The target was a ChrR Cupin-like domain-containing protein from Pseudomonadota.

Target sequence, possibly a single domain: MQISYETKASDSKIFSIFDKSWRDENLDWQPYSSDGRSNVDIVRLYDDRRNGVGPAGALLRYAPGASVPAHLHPGTELILVLEGELINDAGVHPAGTLEICAVGSIHTLSSKKGCIFLVIWEQPVQRLDE

Starting nanobody, numbered sequentially: QVQLVESGGSLVQPGGSLRLSCAASGRTDNLFLMGWFRQAPGKEREFVAAILWKSGKINYADSAKGRFTLSRDNTKNTVYLQMNSLKPDDTAVYYCAAAIRLREGGRTKYLRYWGQGTQVTVSS

All structures and outcomes here came from computational prediction, and none was measured in an assay.

The first trial made three changes in the binder's CDR3: R to V at position 101, R to E at 107 and Y to G at 110. Predicted recognition of the target was far poorer than in the starting design, which remained the reference. R101 had made no steady contact, but R107 had rested against target D89 and G91, and Y110 against target I106. The variant could not be placed reliably. Putting an acid beside D89 or deleting the ring could each have hurt, but the effects were inseparable.

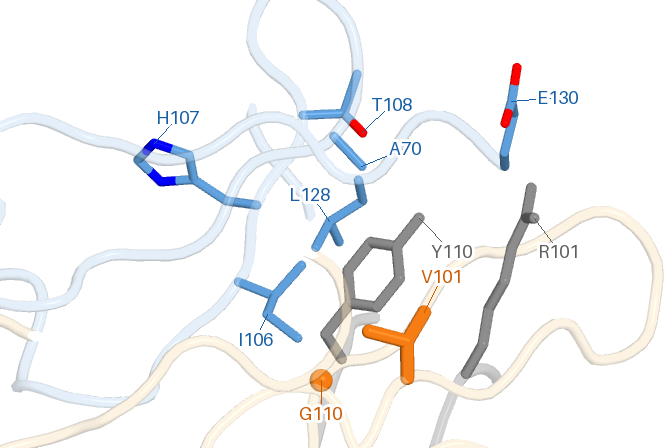
Y to G at 110 and R to V at 101 near target I106, L128 and E130, with old side chains gray, new ones orange and target residues blue. Here and below, any dashes link polar atoms that lie close in one sampled model; some don't hold up in repeat predictions, and the text doesn't count them.

Changing K to N at position 109, in CDR3, yielded a binder predicted to grip far less firmly than the reference. K109 had lain against target D89, and the variant had no dependable pose. A long, positive side chain probably suited that acidic neighbour better than a short, neutral one.

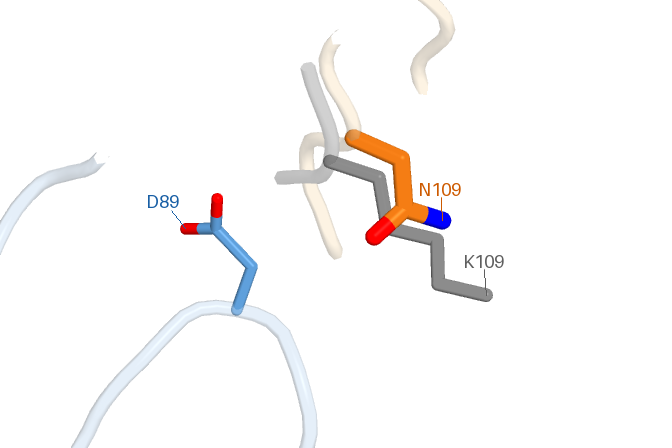
K to N at 109 beside target D89.

With N to A at position 59, in CDR2, the predicted hold on the target loosened. N59 had only grazed target Q126, R127 and L128, yet the alanine variant's placement was uncertain. The amide may have offered useful polar contact along this loop.

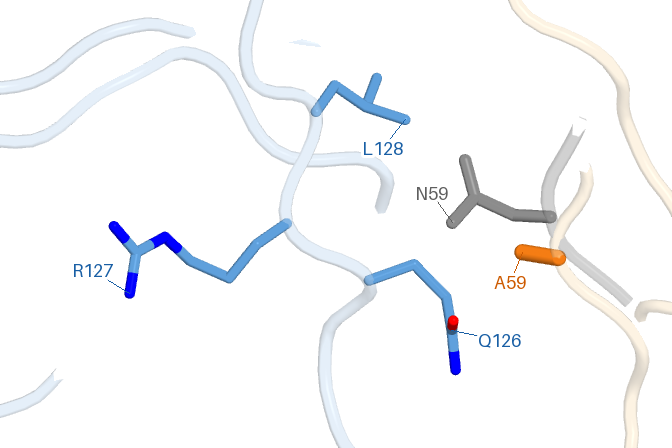
N to A at 59 near target Q126, R127 and L128.

Three changes, L to Q at position 33, L to F at 52 and Y to H at 110, were together expected to weaken the complex greatly. Binder L33 in CDR1 and L52 in CDR2 had both packed against target L128, with L52 also meeting D129, while Y110 covered target I106. All three hydrophobic contacts were altered at once and no clear binding mode emerged, so this trial could not single one out.

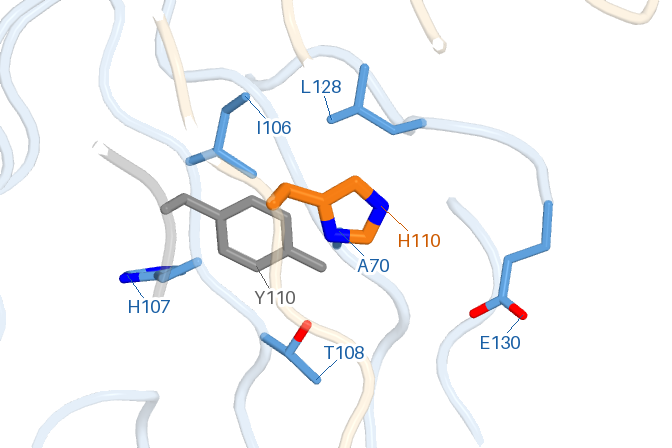
Y to H at 110 near target A70, I106 and H107.

In the variant with S to L at position 55, predicted recognition was poorer than in the reference. This CDR2 serine had brushed target D129 and E130. The variant's position was unresolved, but a bulky hydrocarbon was plausibly a poor partner for two acids.

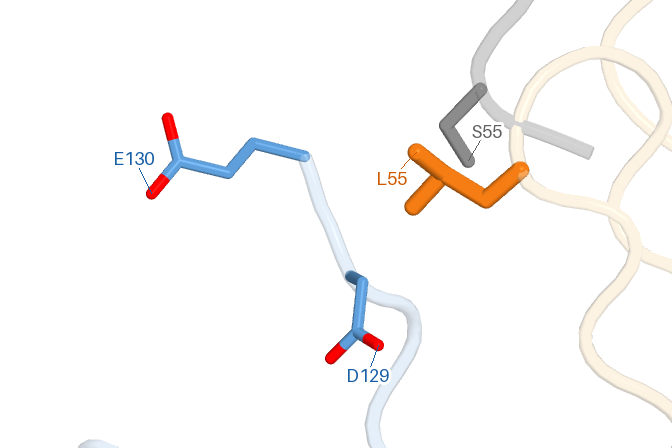
S to L at 55 beside target D129 and E130.

Changing only L to F at position 52 gave a much weaker predicted grip. Leucine had fitted against target L128 and D129, whereas phenylalanine produced no reliable pose, perhaps because its ring needed too much room. This change alone could have accounted for the fourth trial's result.

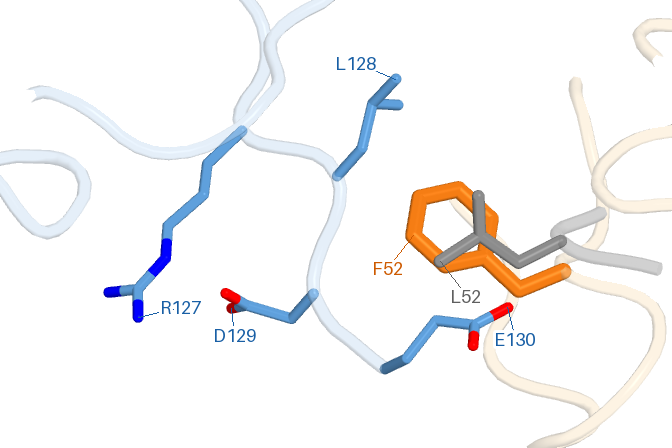
L to F at 52 beside target L128 and D129.

With F to Y at position 32, in CDR1, the predicted hold was essentially unchanged. Both rings packed against target I106 and L128, so the hydroxyl seemed to add little. Binder E44 also came near the like-charged target E122. The reference kept F32.

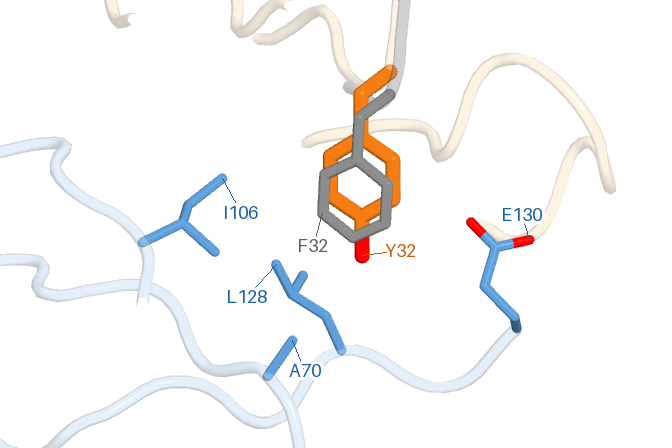
F to Y at 32 near target I106 and L128.

Changing R to T at position 112, in CDR3, was expected to strengthen the complex greatly. Arginine had hydrogen-bonded to the backbone of target V103 and packed against G104. Threonine kept that packing and bonded to the G104 backbone instead. Since glycine leaves the main chain exposed, a short polar side chain may have allowed a closer fit. Binder N59 also settled against target Q126, although binder E44 approached target E122. This design became the reference.

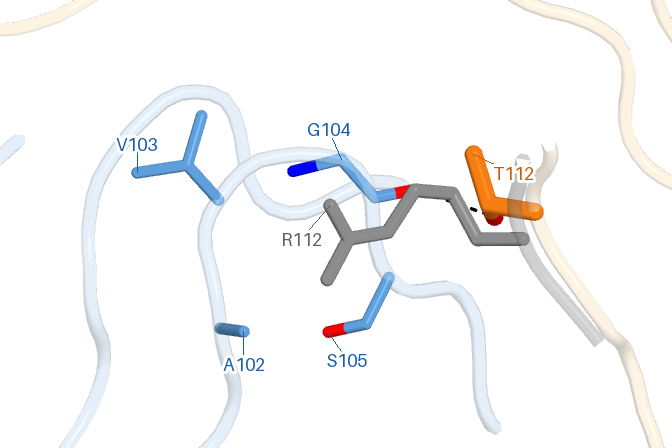
R to T at 112 beside target V103 and G104.

In the variant with A to L at position 99, predicted recognition was far poorer. This CDR3 alanine had only skimmed target I106. Leucine gave no trustworthy placement, suggesting that the light contact had not meant spare room.

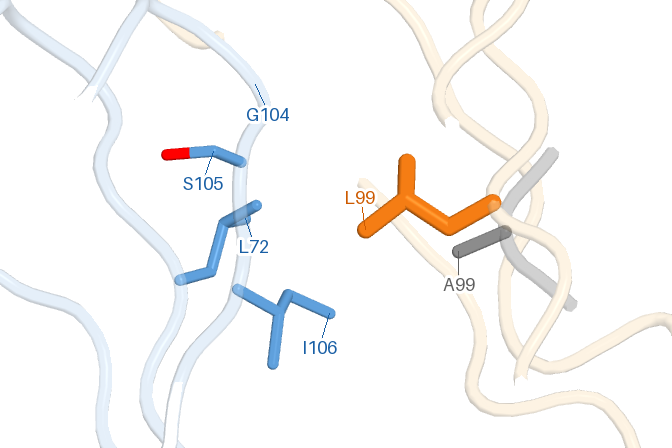
A to L at 99 near target G104, S105 and I106.

Combining L to D at position 33, S to E at 55 and Y to H at 110 yielded a binder predicted to grip far less firmly. The original residues had touched target L128, E130, and A70 with I106, respectively. The variant's pose was uncertain. Adding two acids near the target's acidic tail could have caused repulsion, but the histidine might also have contributed.

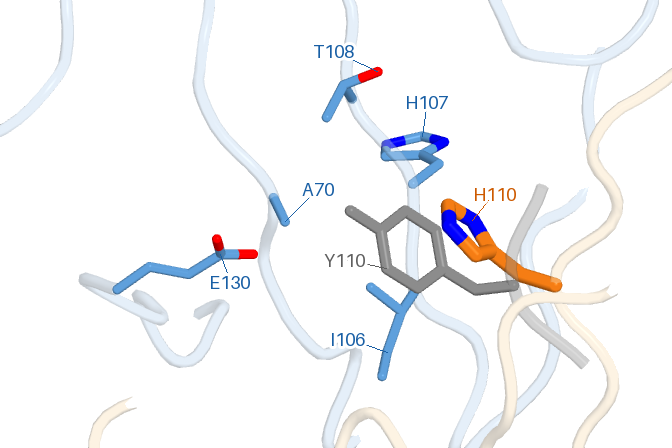
Y to H at 110, overlaid on the earlier design's pose, near target A70 and I106.

With A to Q at position 99, the predicted hold loosened sharply. The slight contact with target I106 again gave way to an unresolved complex. Polar and nonpolar replacements had now fared alike, pointing to size as the likely constraint.

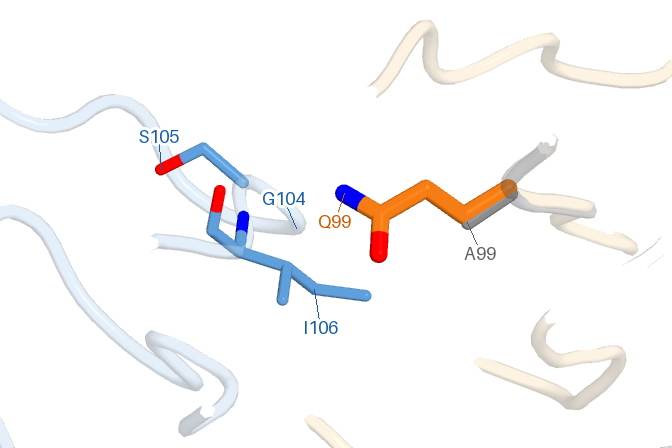
A to Q at 99, overlaid on the earlier design's pose, near target I106.

Changing T to L at position 112 was expected to weaken the complex greatly, and the variant could not be positioned with confidence. Leucine was bulkier and had no hydroxyl to bond with the backbone of target G104. Taken with arginine's result, this suggested a preference for a side chain both small and polar.

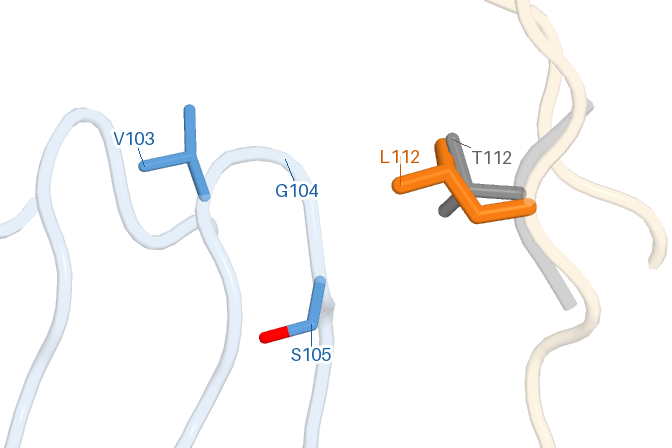
T to L at 112 beside target G104.

In the variant with Y to F at position 110, predicted recognition roughly equalled that of the reference. Both rings packed against target A70 and I106, so the hydroxyl appeared dispensable. Y110 was retained.

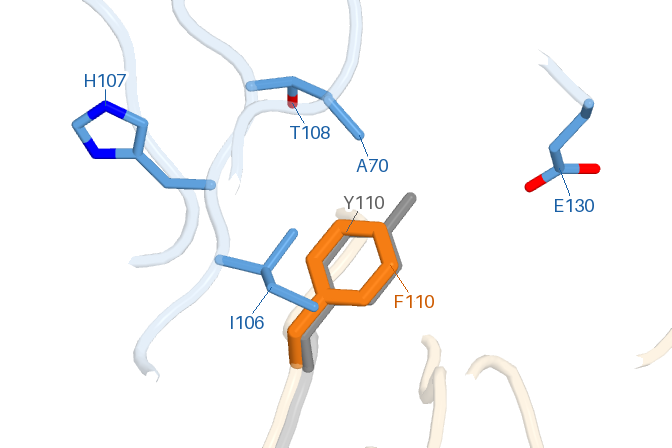
Y to F at 110 beside target A70 and I106.

Changing L to V at position 52 yielded a binder predicted to grip more firmly. Valine kept the contact with target L128 but gave up that with D129. Meanwhile, binder S55 gained a hydrogen bond to the target's D129 backbone and packed against E130. Binder D62 met target V53, and binder N59 left target Q126. The smaller residue may have let CDR2 settle closer, consistent with the result for phenylalanine. This became the reference.

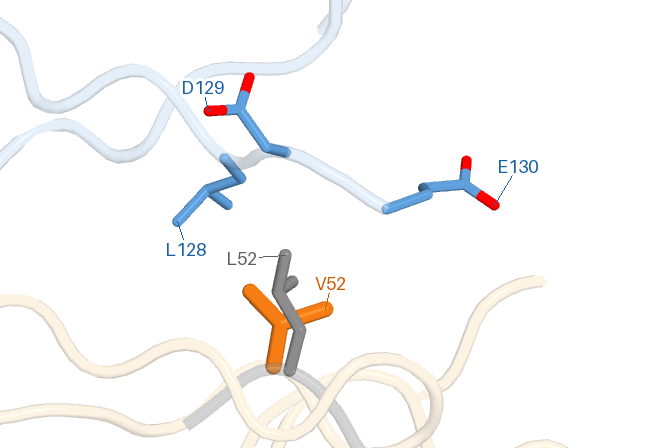
L to V at 52 near target L128, D129 and E130.

With Y to L at position 110, the predicted hold loosened markedly. Tyrosine had covered target A70 and I106, while leucine left no convincing pose. Since phenylalanine had been tolerated, this patch seemed to need a broad aromatic face rather than hydrophobicity alone.

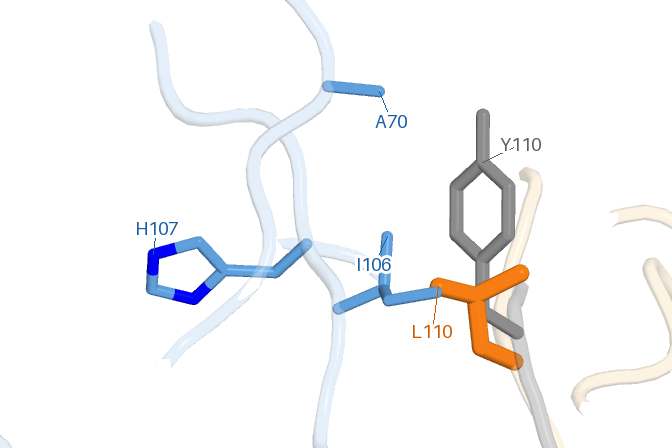
Y to L at 110, overlaid on the earlier design's pose, near target A70, I106 and H107.

Together, L to M at position 33, K to N at 57 and R to Y at 107 were expected to strengthen the complex. Residue 33 shifted its packing from target L128 to I106. In CDR2, N57 replaced lysine's salt bridge to target D129 with packing and a hydrogen bond to that residue's backbone. Y107 kept the contacts with target D89 and G91 and added the hydrophobic I87. Elsewhere, binder F32 reached target A70, binder N59 bonded to the target's R127 backbone, and binder D62 left target V53. No single change could be credited, and all three entered the reference.

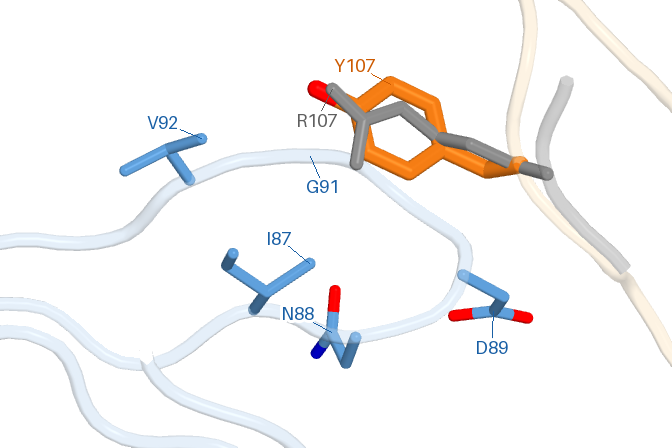
R to Y at 107 beside target I87, D89 and G91.

In the variant with Y to F at position 107, predicted recognition was about the same. Either ring lay against target I87, D89 and G91, suggesting that packing mattered more than the hydroxyl. The reference kept Y107.

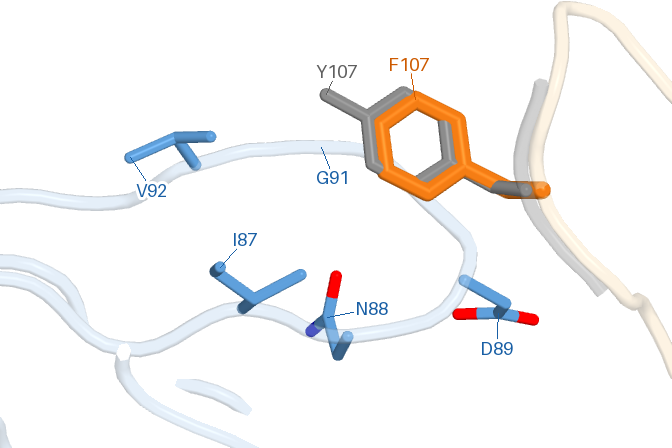
Y to F at 107 beside target I87, D89 and G91.

Changing R to Y at position 101 gave a much weaker predicted grip. Although it had no steady partner at the start, R101 formed a salt bridge with target E130 in the current reference. Tyrosine made no lasting contact, and binder N57 lost its packing against target D129. The positive charge had probably helped anchor the acidic tail.

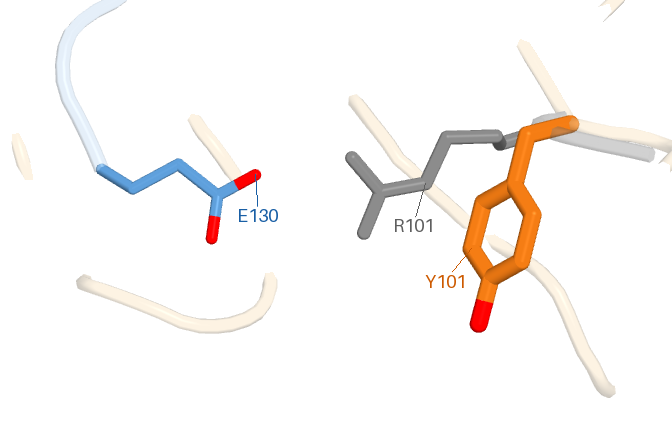
R to Y at 101 near target E130.

The best design was therefore that of the sixteenth trial, carrying M33, V52, N57, Y107 and T112. Its interface was confidently modelled, and it was predicted to bind far better than the start.

Final sequence: QVQLVESGGSLVQPGGSLRLSCAASGRTDNLFMMGWFRQAPGKEREFVAAIVWKSGNINYADSAKGRFTLSRDNTKNTVYLQMNSLKPDDTAVYYCAAAIRLREGGYTKYLTYWGQGTQVTVSS

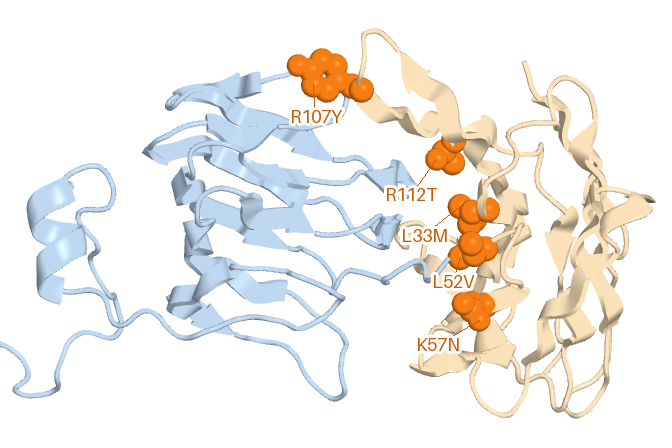
The final complex, with the target pale blue, the binder pale orange and side chains differing from the start as orange spheres.

The predictions favored large aromatic rings at binder positions 32 and 110, over target A70 and I106, and accepted either F or Y at 107, against target I87, D89 and G91. M33 added packing on target I106. The unvaried framework residues F37, F47 and W114 covered the surface around target L72, P74 and G104.

Near the target's backbone, the predictions favored compact side chains: T112 at G104, and S55, N57 and N59 along Q126 to E130, with V52 packing against target L128. Positive charge was preferred at binder positions 101 and 109, facing target E130 and D89. The changes to avoid were added bulk at 52, 55 or 99, leucine at 110 or 112, and loss of the amide at 59 or the charge at 101 or 109. New acids near the target's acidic residues also looked unfavorable, though they were tried only alongside other changes.